The target was the SpoIIAA-like protein of Mariprofundus micogutta.

Target sequence: MSSHYDDDLNIIFASSIGEVSLDDLMSYYSMISSYDLKEGYRVFVDYSDISLKLAERDIPKMAEARNELVLSPDRTKIAVYCNKDLVFGLARMYQMLLDQEHYDLRVFRDKDEARKWLGI

Starting nanobody, numbered sequentially along the chain: QVQLQESGGGLVQPGGSLRLSCSASGSTISGYVMGWYRQALGKQRELVANIASLGGTKYIDSVKGRFTISRDNAKNMVYLQMNSLKPEDTAVYFCNAVDVFKEETDEDYDYWGQGTQVTVSS

Modelled complex:
């Protein structure tokens, strides 16, 4: 997992190529907690080129960790872009286990729709 | 196609307990995220709890520690154990199944039961 914070857009851009494990995602959560985020930050995650080493059993652990990582008083918009059915289904399960008072996560099969939803 | 039928609702005093059951037919629930929602009179339907296919759960804050969602995929059943019931828990409770591989606009994205009334009165 790689990420950067675009201060002008107030968006975290995250992506990965190849294998993504639970440890990779936990490292990503640690990385974003170190950013100097403005209020109302948004997230764009590009999973179009990944090979998951995640199992369904890992999704609750990811959601629990993210629910403990509230970095803004505002409800955070997270757009997840993916084109593989397994990644889509696991991301939707993750969405349903997130704290919906703190996160508005949506899963997209179309990159342009994800960017439009974020206002970019 | 999944058909859902709730049961176990009723009238109970504050501090009491109820166990709701949701029986599924037409297809196995093993591939679905299952949930309980509730709707009080004059209010919008709200999530109570979700349970993923292998048992990961999420509860809303107002029921955390009092309610327990569980599933038995072999019996095609979902349960909501409700303890320490309060008057604000009074609502119609709905069982829900979501196919996470579908778009929210798809006809076969989600399925709902008809609901069971829970009334908590002093």
């Amino acid at each position: 997992m790689s990420s950067h914070y675009d201060d002008d857009l107030n968006i975290i851009f995250a992506s990965s190529i190849g294998e993504v494990s639970l440890d990779d995602l936990m490292s990503y959560y640690s990385m974003i907690s170190s950013y100097d985020l403005k209020e109302g930050y948004r997230v764009f995650v590009d999973y179009s080129d990944i090979s998951l080493k995640l199992a369904e059993r890992d999704i609750p652990k990811m959601a629990e960790a993210r629910n403990e990582l509230v970095l803004s008083p505002d409800r955070t918009k997270i757009a997840v872009y993916c084109n593989k059915d397994l990644v889509f289904g696991l991301a939707r399960m993750y969405q349903m286990l997130l704290d919906q008072e703190h996160y508005d996560l949506r899963v997209f099969r179309d990159k342009d729709e994800a960017r439009k939803w974020l206002g970019i | 196609q999944v058909q859902l039928q709730e049961s176990g609702g009723g009238l109970v005093q504050p501090g009491g307990s109820l166990r709701l059951s949701c029986s599924a037919s037409g297809s196995t629930i093993s591939g679905y995220v299952m949930g309980w929602y509730r709707q009080a009179l004059g209010k919008q339907r709200e999530l109570v709890a979700n349970i993923a296919s292998l048992g990961g759960t999420k509860y809303i804050d107002s029921v955390k520690g009092r309610f327990t969602i569980s599933r038995d995929n072999a019996k095609n059943m979902v349960y909501l154990q409700m303890n320490s019931l309060k008057p604000e828990d009074t609502a119609v409770y709905f069982c829900n199944a979501v196919d996470v591989f579908k778009e929210e606009t798809d006809e076969d994205y989600d399925y709902w039961g008809q609901g069971t009334q829970v009334t908590v009165s002093s």

All structures and changes in binding described here were predicted by computer, not measured.

## Candidate 1: N50T

The binder's N50, in CDR2, hydrogen-bonded to the backbone of target M96. Replacing it with threonine was predicted to weaken binding greatly, and the starting design remained the running best. T50 only grazed target M96 and L97, while binder K58 and V100 lost their packing on target L97 and M93, respectively. Threonine was probably too short to reach the backbone as the asparagine amide had.

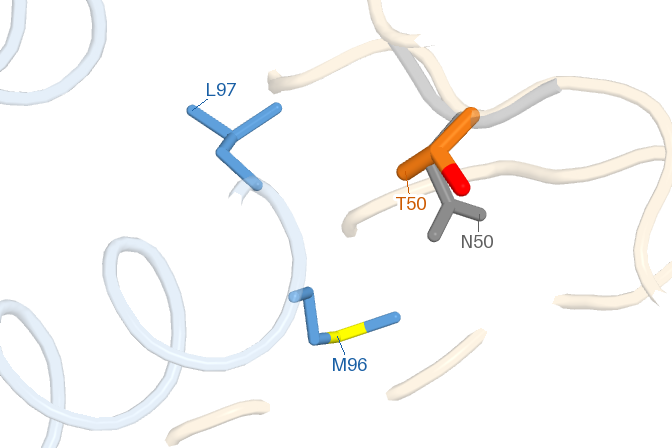
N50T beside target M96 and L97, with the old side chain in gray, the new one in orange and target residues in blue. Throughout, dashed lines are the polar contacts of just the one model drawn; the discussion ignores those that don't recur across predictions.

## Candidate 2: G56L

G56, in the binder's CDR2, lay in light contact with target P60 and L97. With leucine there, the candidate came out far behind in the prediction and was dropped. It could not be placed reliably on the target. The loop may have needed glycine's backbone freedom, or lacked room for a side chain.

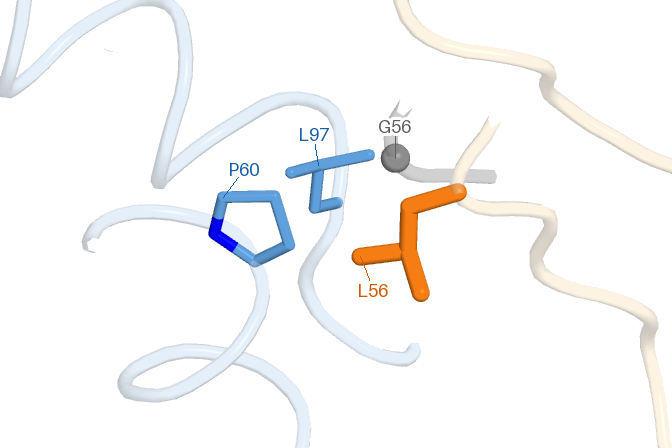
G56L with target P60 and L97.

## Candidate 3: V100Y

In CDR3, the binder's V100 packed against the helical target residues G89, R92 and M93. The modelled interaction got weaker with tyrosine, so valine stayed. Y100 kept those partners and added a hydrogen bond to target E56, so the contacts alone did not explain the loss. The ring may have been awkward to accommodate against the helix.

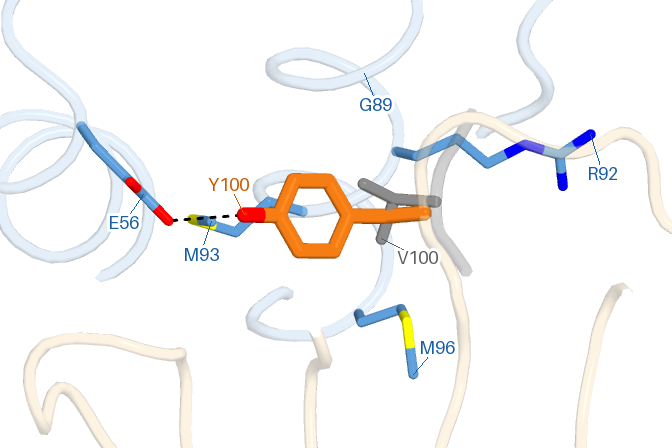
V100Y with target E56, G89, R92, M93 and M96.

## Candidate 4: V100L, E103D and T105S

Among these binder CDR3 residues, V100 rested on target G89, R92 and M93, E103 formed a salt bridge with target R109, and T105 had no consistent partner. The combination was computed to be highly unfavorable and was discarded. No dependable binding arrangement emerged. Leucine's extra bulk or aspartate's shorter reach could have been responsible, but the effects could not be separated.

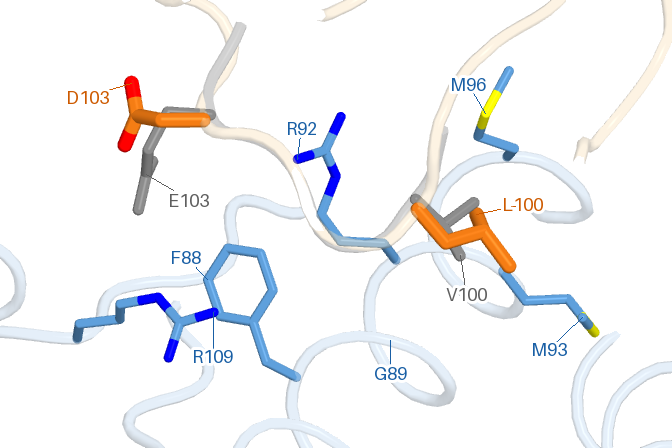
V100L and E103D with target F88, G89, R92, M93, M96 and R109.

## Candidate 5: S53D, V98L and Y109N

The binder's S53, in CDR2, hydrogen-bonded to target E56. In CDR3, V98 packed on target M96 and Y109 hydrogen-bonded to target R92. Together the substitutions were predicted to strengthen binding, and this candidate became the running best.

L98 reached target R92 as well as M96, N109 retained the bond to R92, and D53 traded a hydrogen bond for a like charge near E56. Elsewhere, binder N50 gained packing on target M96, and the F101 backbone bonded to target R109. Binder E103 lost its salt bridge and lay near the similarly charged target E113. A better seating of CDR3 may have outweighed these electrostatic costs, though no single substitution could be credited.

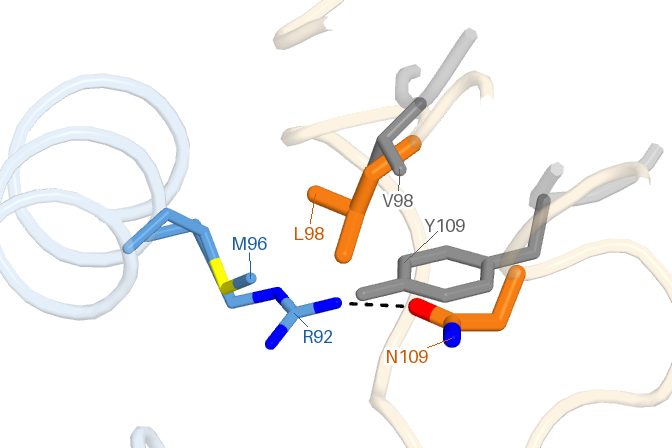
V98L and Y109N with target R92 and M96.

## Candidate 6: V33F

The binder's V33, in CDR1, sat against target M93 and M96. Phenylalanine made the modelled interaction much weaker and was not kept. F33 touched both methionines and also target L97, but binder N50 lost its packing on M96, and binder K58 came away from target L98 and D99. The larger ring probably displaced the neighboring CDR2 residues.

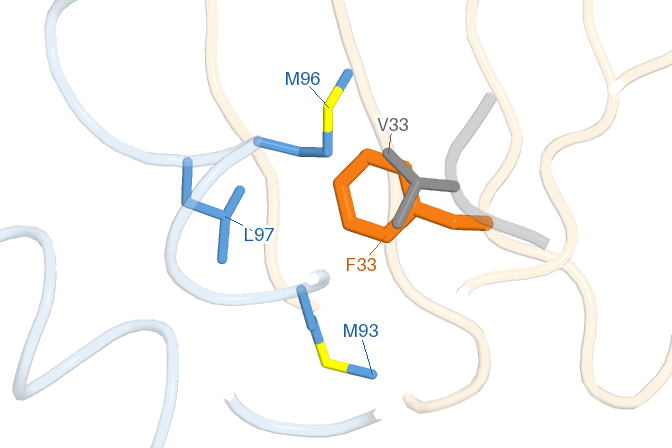
V33F with target M93, M96 and L97.

## Candidate 7: V33I, L98Y and K102R

Binder V33 contacted target M93 and M96, binder L98 contacted target R92 and M96, and the backbone of binder K102 hydrogen-bonded to R92. This set fell far behind in the prediction, leaving candidate 5 as the running best. Its position on the target was uncertain. Enlarging both residues beside M96 may have crowded the site, although the arginine could also have contributed.

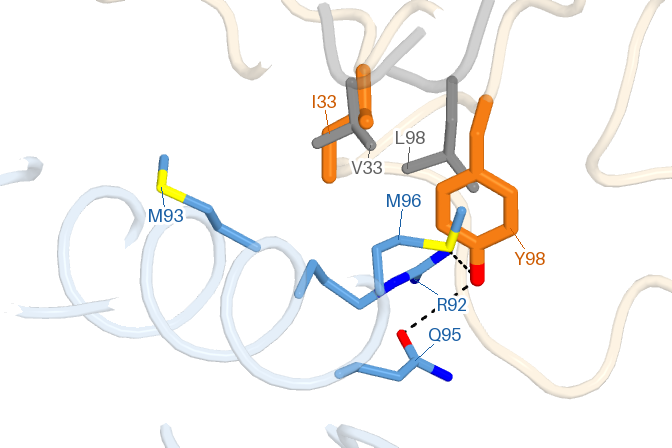
L98Y and V33I with target R92, M93, Q95 and M96.

## Candidate 8: F101V

F101, in the binder's CDR3, packed on target D85 and G89 and bonded through its backbone to target R109. Valine was computed to be strongly unfavorable, and phenylalanine was retained. The prediction yielded no convincing complex. Glycine leaves a helix surface open for a ring to cover, and valine was probably too small to fill that space at G89.

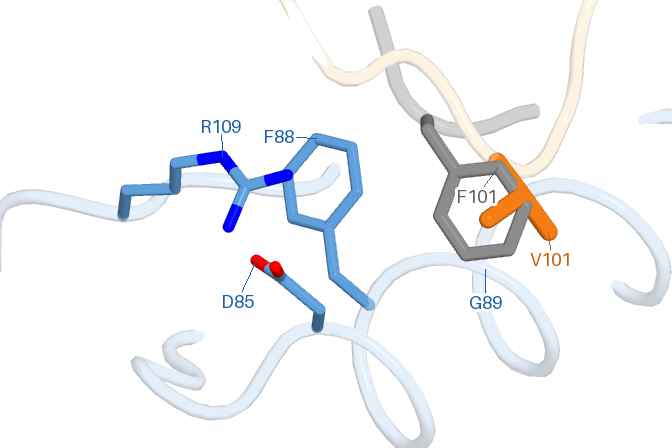
F101V laid onto the earlier design's pose, with target D85, F88, G89 and R109.

## Candidate 9: D53A, T57V and F101Y

In the binder's CDR2, D53 lay near the like charge of target E56, and T57 brushed target L97. Binder F101 covered target D85 and G89, with its backbone bonded to target R109. The three substitutions were predicted to weaken binding and were not carried forward.

A53 and V57 made only marginal contact with E56 and L97, respectively, and Y101 preserved the phenylalanine's contacts. Binder K58 lost its packing on target L98. Removing the apparent charge repulsion thus gave no net gain in this combination, and the source of the loss was unclear.

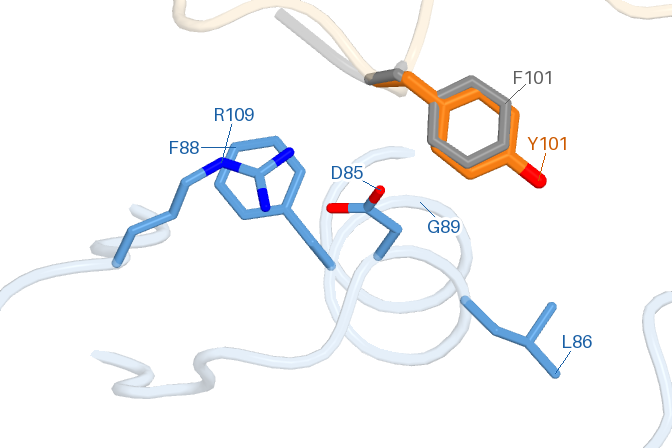
F101Y with target D85, L86, F88, G89 and R109.

## Candidate 10: V100W

The binder's V100 still lay against target G89, R92 and M93. With tryptophan in its place, the modelled interaction got far weaker, and the running best was unchanged. No reliable pose was found. Taken with the tyrosine result, this suggested that the site suited a compact side chain better than an aromatic one.

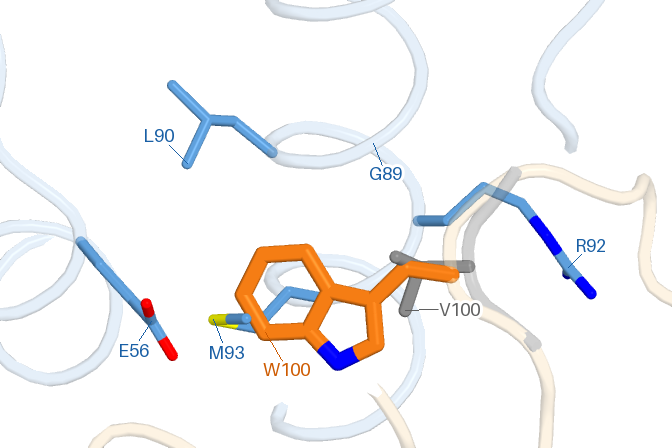
V100W laid onto the earlier design's pose, with target E56, G89, L90, R92 and M93.

## Candidate 11: D53V, L54I and V100L

Binder D53 and L54 both lay by target E56, the first as a like charge and the second packed against it. Binder V100 touched target G89, R92 and M93. A large weakening of binding was predicted, and the candidate was set aside. Its docking was unresolved. Leucine at 100, shared with candidate 4, was a plausible cause, but two adjacent beta-branched residues might also have strained CDR2.

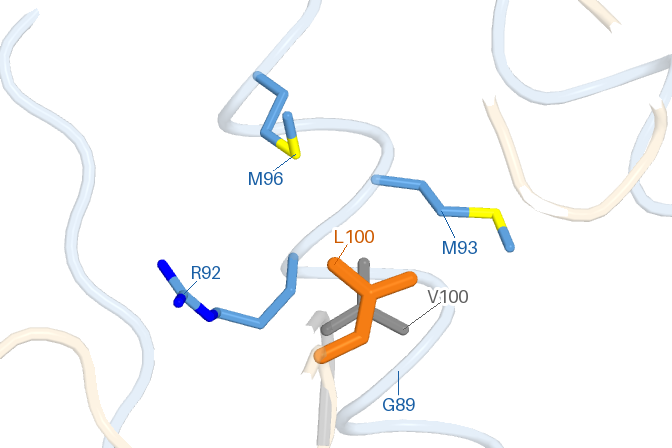
V100L with target G89, R92, M93 and M96.

## Candidate 12: E104Q

E104, in the binder's CDR3, hydrogen-bonded to target Q95 and formed a salt bridge with R106 on a target strand. The change to glutamine was computed to be very unfavorable, so glutamate stayed. The variant had no well-defined placement. Because glutamine is similar in size but neutral, the negative charge was probably what mattered beside this arginine.

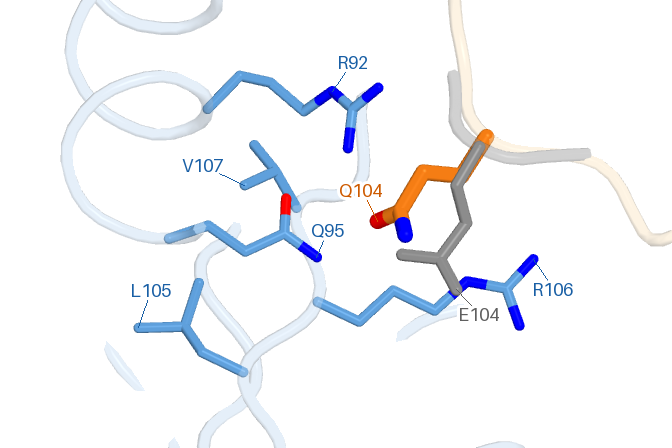
E104Q with target R92, Q95, L105, R106 and V107.

## Candidate 13: K102Y

The binder's K102 contacted target R92 through a backbone hydrogen bond. Tyrosine came out far behind in the prediction and was dropped. The complex could not be modelled with confidence. A backbone bond need not depend on the side chain, so the known contact did not explain the result, though the ring may have altered the shape of CDR3.

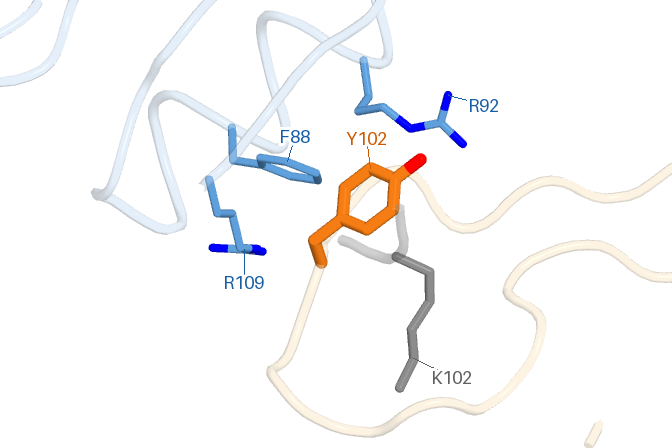
K102Y laid onto the earlier design's pose, with target F88, R92 and R109.

## Candidate 14: V100I, E103P and N109Y

Binder V100 packed on target G89, R92 and M93, binder E103 rested on target F88 near the like charge of E113, and binder N109 hydrogen-bonded to target R92. The modelled interaction became much weaker with these substitutions, and candidate 5 remained the running best. No trustworthy arrangement was obtained. Proline may have distorted the loop, but neither the larger residue at 100 nor the restored tyrosine could be excluded.

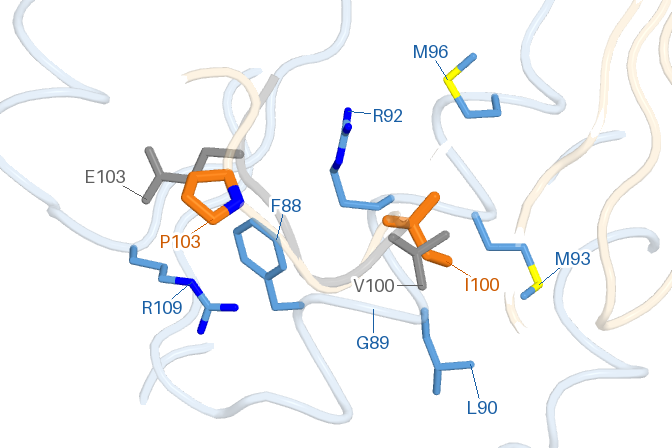
V100I and E103P with target F88, G89, L90, R92, M93, M96 and R109.

## Candidate 15: L98V

The binder's L98 packed against target R92 and M96. Restoring the original valine was predicted to strengthen binding, and this candidate became the running best. V98 touched only M96. Binder N50 lost its packing on M96, and binder E103 was no longer close to target E113. Relief of that repulsion, or an easier fit for the smaller residue, may have explained the gain. The improvement in candidate 5 therefore probably came from S53D, Y109N or both.

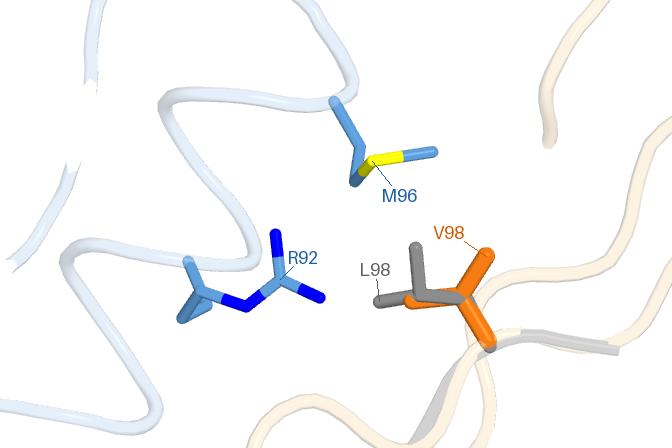
L98V with target R92 and M96.

## The best design and the target's preferences

Candidate 15 was the best design overall: QVQLQESGGGLVQPGGSLRLSCSASGSTISGYVMGWYRQALGKQRELVANIADLGGTKYIDSVKGRFTISRDNAKNMVYLQMNSLKPEDTAVYFCNAVDVFKEETDEDNDYWGQGTQVTVSS

It differed from the start only by S53D and Y109N and came out ahead of it in the prediction, with a moderately confident interface.

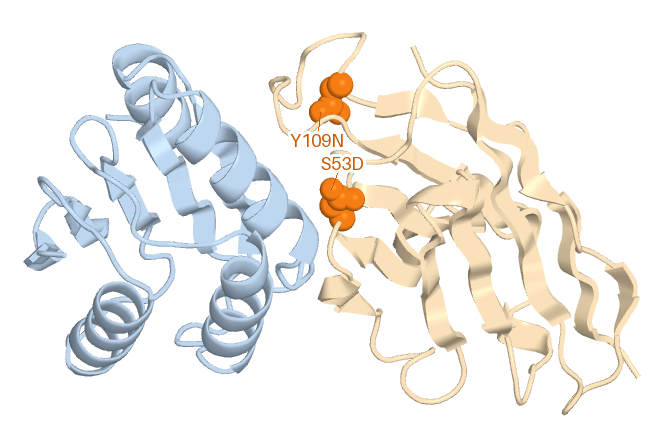
The whole final complex, with the target in pale blue, the binder in pale orange and the side chains that differ from the start as orange spheres.

The predictions favored compact hydrophobic residues against the target's helical patch of G89, R92, M93 and M96, namely valine at binder positions 33, 98 and 100. They also favored an aromatic F101 over target D85 and G89, and glycine at binder position 56.

Around this core, the preferred polar groups were binder N50, bonded to the backbone of target M96, and a negatively charged E104 near target Q95 and R106, although its salt bridge was not evident in the final model. The backbones of binder F101 and K102 bonded to target R109 and R92, respectively, and lysine was preferred to tyrosine at 102. Binder D53 and N109 were supported only as a pair.

The predictions argued against enlarging the core valines, shrinking F101, replacing N50 with threonine, adding bulk at G56 or neutralizing E104. Extra contacts from a larger side chain were no guarantee of stronger predicted binding.